User: The target is ribosome-binding factor A from Polyangiaceae: MGKDRSRSRAGARSGVDADSLFGGTAARKAQRKERQLCRQVQEAVSDALAALRDDVLQDVWVMDVEPAPDASRLAVIVRGGPSSPPDEVVARLERVAGYVRSEVAAAITRKRAPTLTFQVLPPEVAP

The starting design is a nanobody: QVQLVESGGGLVQAGGSLRLSCAASGFTFSSNIMYWYRQAPGKEREWVAAILMSGSRTRYADSVKGRFTISRDNAKNTVYLQMNSLKPEDTAVYYCNVNALDESGKQRYYWGQGTQVTVSA

Predicted starting complex, target first:
């Protein structure tokens, strides 16, 4: 049987891994918080757009929200209705961008709201 | 000023492959979704593919799924379209597209000049 010294030392080295002592757990927590922020923003943008009396924007679906590049600047990825060209959706969103950003800032209860950009995907047209 | 320059088009036999490139400048490339569109003669311009900022998420029109692959190199400010198993129906001018901020801070769509792809039977 091999010496317990080598098993003890291997165990001690494995007992001092990055996940238990360093930023591994903190990095995962930060990722979860960022994902939660993105979901909160997605919901807030969806609610803000649904409250508008704009026929194009009422058909907009918020597909996703992603860091671009980080949590201080988020890309809001949307799709318009089947008869709404993406450039018209962009024009309508630009007219209400200030309102939407204000509603998001109020909804997420943070002192520093992220800046938002809008990225409009083309409509999907079923064959 | 935003510039998009497509290249890599040409004549190819059905079943063949082409790789298109789009060199981009004048905006923060890594913070924007990049798109490919195409326009066949006498038809409206149609969306082909999109690639999100990191390059790990992609979307495709049903007509090209499984045959075309969009990719990007954020270090080179370049987006690519690998087109395999080409069909005569893929014959079109292919355009690179971005929705980016202009100098006044407004988002606008920008288009390249296009590159011709011709697929012969």
């Amino acid at each position: 049987m091999g010496k317990d010294r080598s098993r003890s030392r291997a165990g001690a080295r494995s007992g001092v891994d990055a996940d238990s002592l360093f930023g591994g757990t903190a990095a995962r927590k930060a990722q979860r918080k960022e994902r939660q922020l993105c979901r909160q923003v997605q919901e807030a943008v969806s609610d803000a757009l649904a409250a508008l009396r704009d026929d194009v924007l009422q058909d907009v679906w918020v597909m996703d929200v992603e860091p671009a590049p980080d949590a201080s600047r988020l890309a809001v990825i949307v799709r318009g209705g089947p008869s709404s060209p993406p450039d018209e959706v962009v024009a309508r969103l630009e007219r209400v961008a200030g309102y939407v950003r204000s509603e998001v800032a109020a909804a997420i209860t943070r002192k520093r709201a992220p800046t938002l950009t809008f990225q409009v995907l083309p409509p999907e047209v079923a064959p | 000023q935003v510039q998009l320059v497509e290249s890599g088009g040409g004549l190819v036999q059905a079943g063949g492959s082409l790789r298109l490139s789009c060199a981009a400048s004048g905006f923060t490339f890594s913070s924007n979704i990049m798109y490919w569109y195409r326009q066949a003669p006498g038809k409206e311009r149609e969306w082909v593919a999109a690639i999100l900022m990191s390059g790990s998420r992609t979307r495709y029109a049903d007509s090209v799924k499984g045959r075309f692959t969009i990719s990007r190199d954020n270090a080179k400010n370049t987006v690519y379209l690998q087109m395999n198993s080409l069909k005569p129906e893929d014959t079109a001018v292919y355009y690179c597209n971005v929705n980016a901020l202009d100098e006044s801070g407004k988002q606008r769509y920008y288009w390249g000049q296009g590159t011709q792809v011709t697929v012969s039977a």

How does it sit on the target?

Expert: It has no reliably predicted position. All structures and outcomes here are computed, and none has been checked by experiment. Numbering runs sequentially along each chain, without an antibody scheme. Every change is in the nanobody, and each variant is compared with the parent, the best design so far.

User: What does Met53→Gln do in CDR2?

Expert: It ranks worse, so Met53 stays. Neither version settles into a dependable pose, so contacts cannot explain the difference.

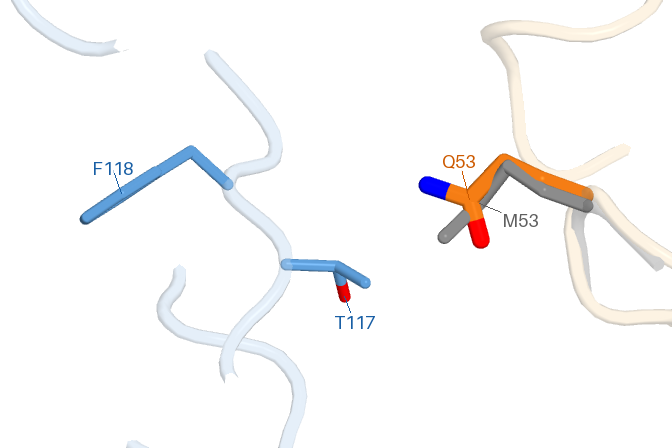
Met53→Gln near target Thr117 and Phe118, with the old binder laid onto the new pose, the old side chain gray, the new one orange and target residues blue. In every panel, a dashed line is a polar contact in that particular model; the discussion ignores those that don't recur across predictions.

User: And Met53→Pro?

Expert: This variant comes out behind in the prediction and is dropped. Proline restricts the backbone, which may not suit the loop, but the pose remains too uncertain to tell.

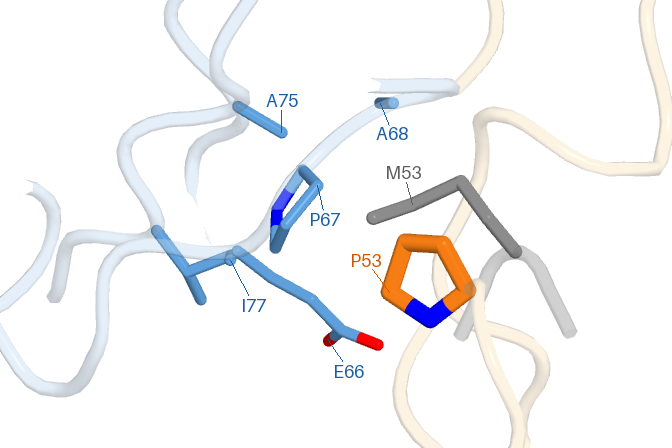
Met53→Pro with target Glu66, Pro67, Ala68, Ala75 and Ile77.

User: What about Asn99→Leu in CDR3?

Expert: It ranks far better and becomes the parent. A credible pose now appears, with Leu99 against Val90 on a target helix. Replacing a polar amide with a hydrophobic side chain probably gives the nanobody an anchor on this nonpolar spot.

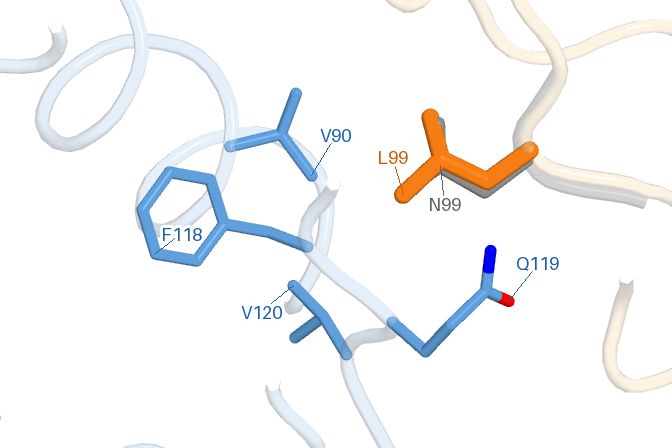
Asn99→Leu with target Val90, Phe118, Gln119 and Val120.

User: How does Met53→Tyr fare on that parent?

Expert: The predicted effect is strongly negative, so methionine remains. Met53 rests against target Glu66, whereas with tyrosine the whole pose becomes uncertain. Since glutamine and proline also lose, the site may prefer a flexible, nonpolar chain.

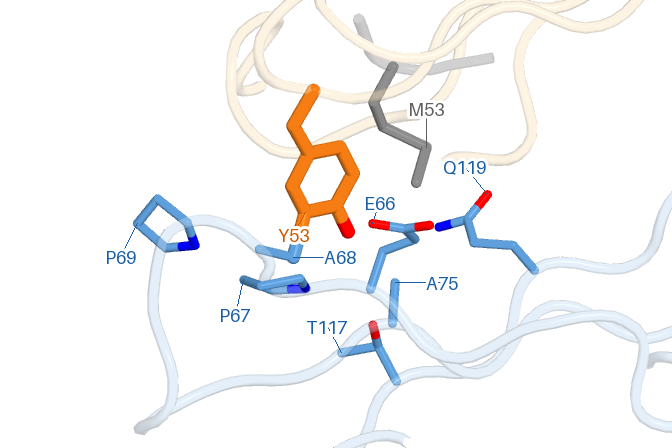
Met53→Tyr with target residues including Glu66, Pro67, Ala68 and Gln119.

User: Next door, what does Leu52→Trp do?

Expert: It outperforms the parent by a wide margin in silico and is carried forward. Leu52 only grazes target Glu66 and Ile77, while Trp52 lies against target Leu121 and Val125. The broad indole likely covers hydrophobic surface that leucine cannot reach.

The neighbors shift too. The hydrogen bond to the target's Val120 backbone passes from nanobody Tyr35 to Tyr109. Tyr35 gains contact with target Val125, and nanobody Trp47 leaves target Pro122.

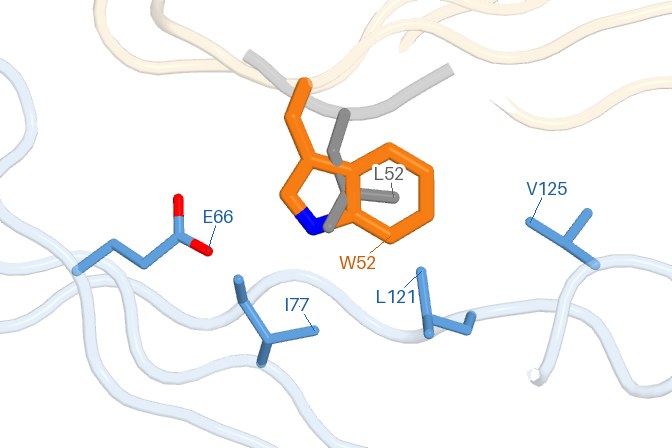
Leu52→Trp with target Glu66, Ile77, Leu121 and Val125.

User: What happens with Ser31→Gly in CDR1?

Expert: It ranks about the same, and the parent keeps serine. Ser31 touches target Ala68 and hydrogen-bonds to its backbone, while glycine just brushes that area. The bond seems to add little.

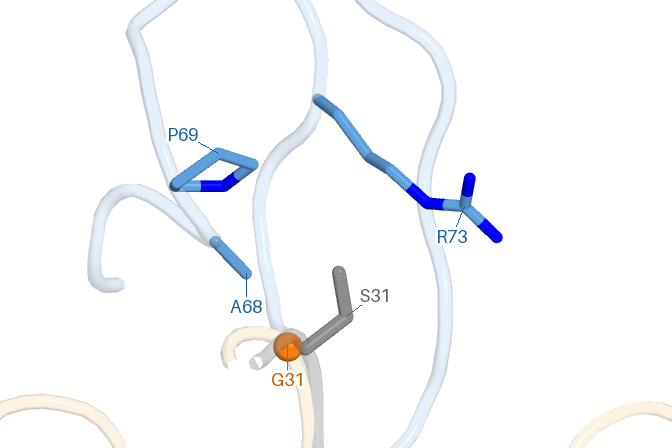
Ser31→Gly with target Ala68, Pro69 and Arg73.

User: And Tyr35→Gly, also in CDR1?

Expert: This variant is predicted to bind better and becomes the parent, carrying Leu99, Trp52 and Gly35. Tyr35 presses on target Pro122 and Val125, whereas glycine makes no lasting contact. However, nanobody Ile33 now meets target Ile77 and Leu121, and Trp47 regains target Pro122. Removing the ring may let these neighbors seat more closely, outweighing the contacts lost between Trp52 and target Val125 and between nanobody Gln107 and target Phe118.

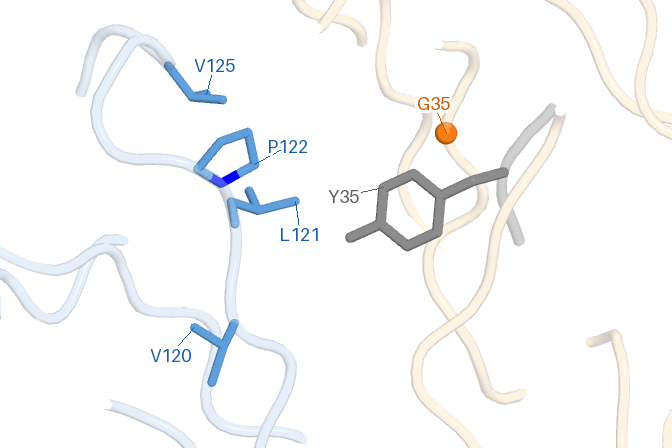
Tyr35→Gly with target Val120, Leu121, Pro122 and Val125.

User: What if the original residue returns, with Leu99→Asn?

Expert: It comes out far behind in the prediction, so Leu99 stays. Leucine nestles against target Val90, Gln119 and Val120, which asparagine only skims. Nanobody Ile33 also loses its packing on target Gln119, and Tyr109 on target Asp87, although the Ser31 backbone gains a hydrogen bond to Gln119. This supports reading position 99 as a hydrophobic anchor.

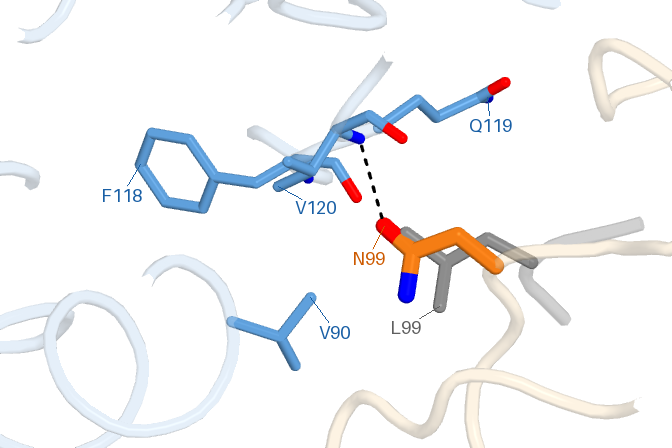
Leu99→Asn with target Val90, Phe118, Gln119 and Val120.

User: How about Tyr109→Gln in CDR3?

Expert: It underperforms in silico and is set aside. Tyr109 lies across Pro86, Asp87 and Val90 of the target helix and hydrogen-bonds to the target's Val120 backbone. Glutamine keeps only faint contact with Pro86 and Asp87. A new salt bridge from nanobody Arg57 to target Glu66 apparently cannot compensate.

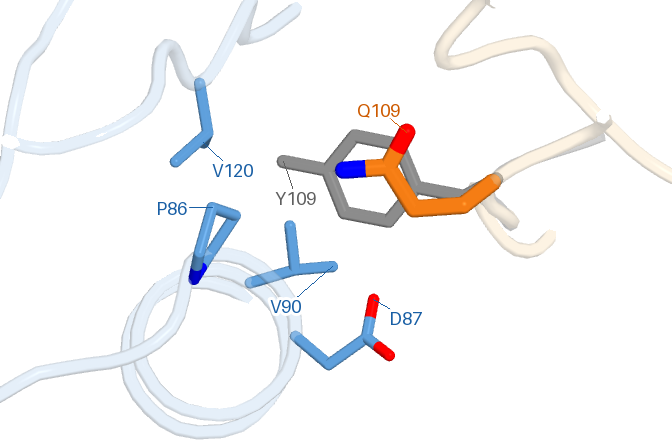
Tyr109→Gln with target Pro86, Asp87, Val90 and Val120.

User: And Tyr109→Asn?

Expert: The predicted effect is negative, and tyrosine is retained. Asparagine hydrogen-bonds to target Asp87 but gives up the helix packing and the bond to Val120. A small polar group seems a poor substitute for the ring's broad surface.

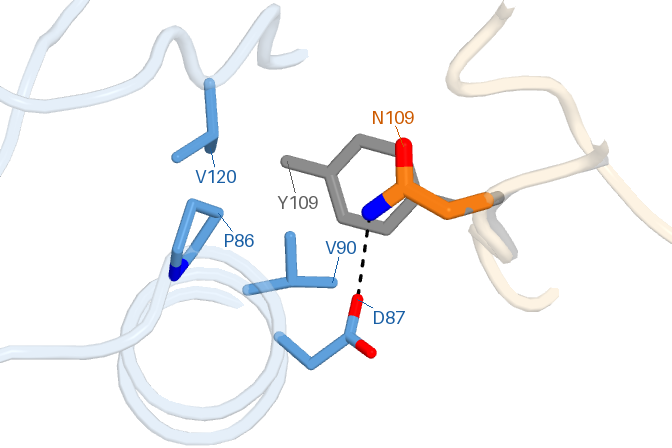
Tyr109→Asn with target Pro86, Asp87, Val90 and Val120.

User: What does Asn32→Gln do in CDR1?

Expert: It comes out level in the prediction, leaving the parent unchanged. Both amides hydrogen-bond to target Gln119, so either length appears to fit. The salt bridge from nanobody Arg57 to target Glu66 shows up here too, without evident benefit.

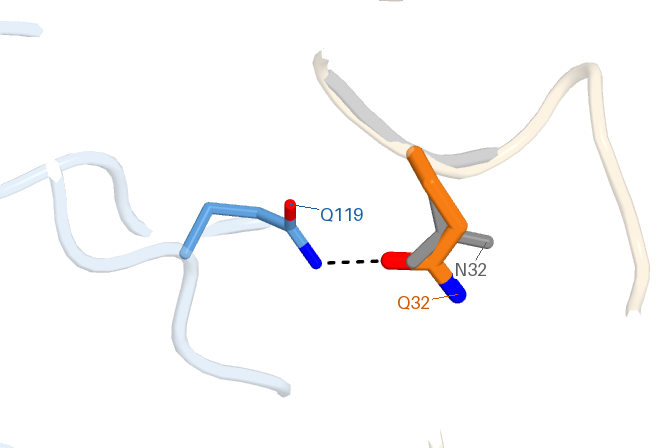
Asn32→Gln with target Gln119.

User: What about Lys106→Val in CDR3?

Expert: The predicted effect is neutral, and lysine stays. Either residue makes only glancing contact with target Glu94. Lysine forms no salt bridge there, which may be why its charge is not missed.

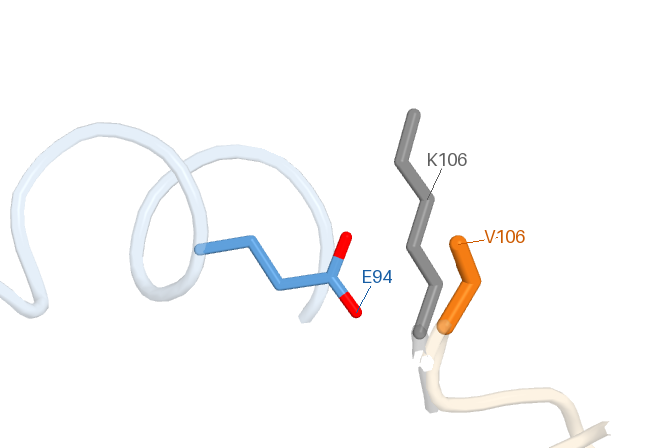
Lys106→Val with target Glu94.

User: How does Trp52→Met fare?

Expert: It is predicted to bind far worse, so Trp52 is kept. In this parent, tryptophan covers target Met63, Glu66, Ile77 and Leu121 on the strands and hydrogen-bonds to target Asp64. Methionine hardly reaches this surface and lacks the indole's hydrogen-bond donor. Nanobody Arg59 also loses its bond to the target's Pro127 backbone, while Arg57 pairs with target Glu66. As with leucine, being hydrophobic seems insufficient without tryptophan's size and shape.

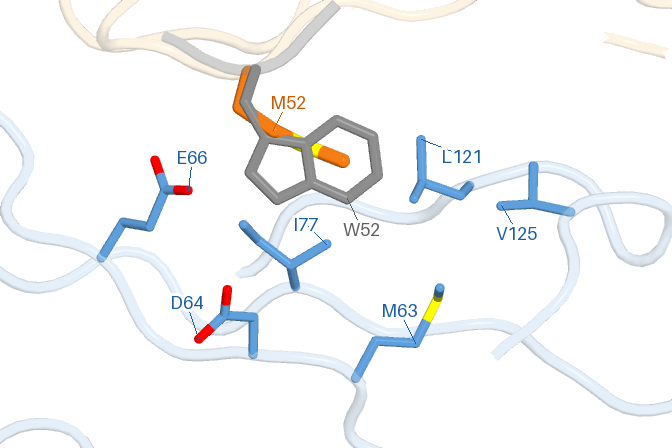
Trp52→Met with target Met63, Asp64, Glu66, Ile77, Leu121 and Val125.

User: What happens with Arg57→Ser in CDR2?

Expert: It performs about equally in silico and is not adopted. Arg57 leans on target Asp64 and forms a salt bridge with it, while serine has no stable contact. Nanobody Met53 also comes off target Glu66, and Arg59 loses its bond to target Pro127. The contacts do not explain why these losses cost so little.

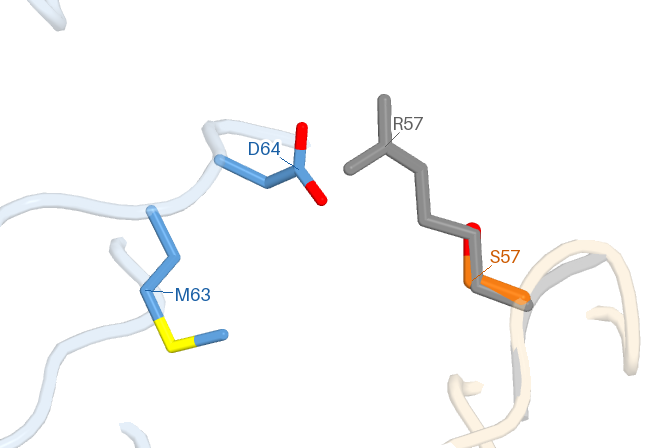
Arg57→Ser with target Met63 and Asp64.

User: And Ser56→Gly beside it?

Expert: The ranking is essentially unchanged, so serine remains. Its hydrogen bond to target Glu66 disappears with glycine. Water may satisfy these polar groups about as well as they satisfy each other.

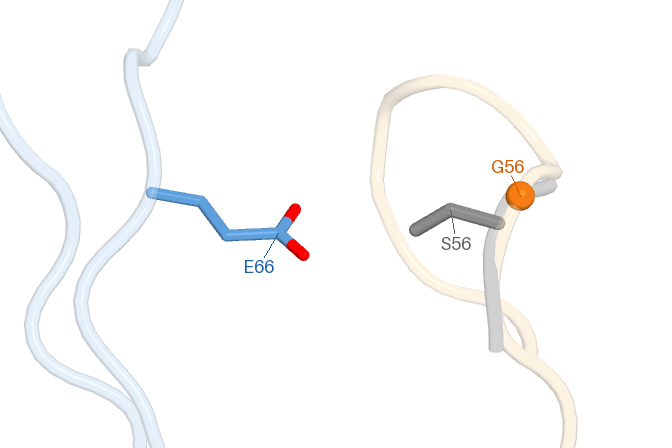
Ser56→Gly with target Glu66.

User: What does Tyr109→Phe do?

Expert: It roughly ties with the parent in the prediction, and Tyr109 stays. Phenylalanine preserves the packing on target Pro86, Asp87 and Val90 but cannot bond to the Val120 backbone. Nanobody Lys106 and Gln107 gain packing on target Glu94 and Phe118, respectively, which may offset that. Given the results with glutamine and asparagine, the ring appears to matter more than the hydroxyl.

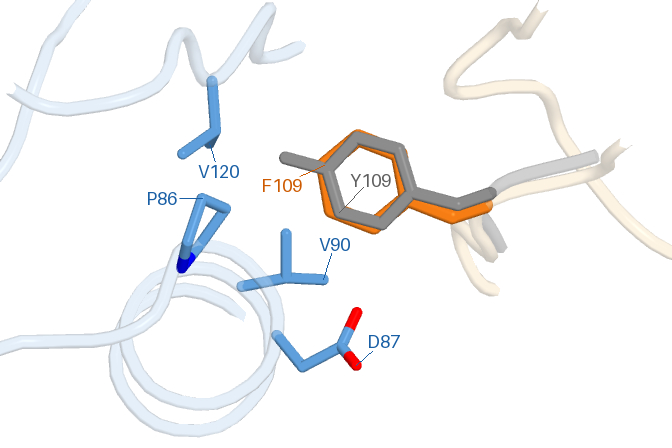
Tyr109→Phe with target Pro86, Asp87, Val90 and Val120.

User: Which design is best overall?

Expert: The one with Tyr35→Gly + Leu52→Trp + Asn99→Leu ranks far better than the start and has a confidently predicted interface: QVQLVESGGGLVQAGGSLRLSCAASGFTFSSNIMGWYRQAPGKEREWVAAIWMSGSRTRYADSVKGRFTISRDNAKNTVYLQMNSLKPEDTAVYYCNVLALDESGKQRYYWGQGTQVTVSA

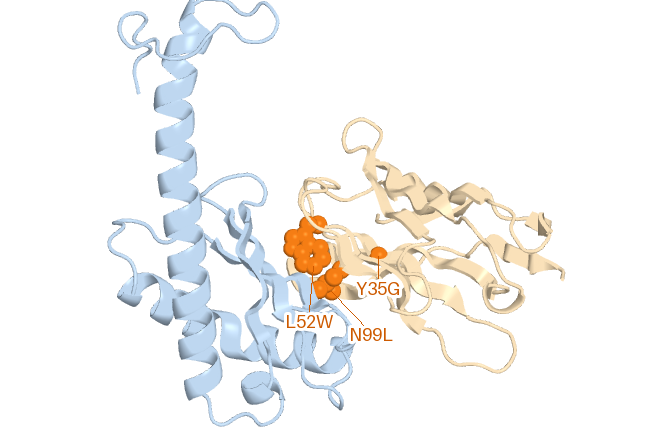
The whole final complex, with the target pale blue, the nanobody pale orange and side chains that differ from the start as orange spheres.

User: What does this target want from a binder?

Expert: The predictions favor well-fitted hydrophobic and aromatic side chains at nanobody positions 99, 52 and 109. Leucine at 99 sits against target Val90, Gln119 and Val120. Tryptophan at 52 spans the strand surface around target Met63, Ile77 and Leu121. Tyrosine or phenylalanine at 109 covers the target helix from Pro86 to Val90. Glycine is preferred to tyrosine at 35, probably because it makes room for nanobody Ile33 and Trp47.

The polar side chains at nanobody positions 31, 56, 57 and 106 look dispensable when changed singly, and 32 accepts either amide. The predictions disfavor asparagine at 99, either amide at 109, leucine or methionine at 52, and glutamine, proline or tyrosine in place of Met53.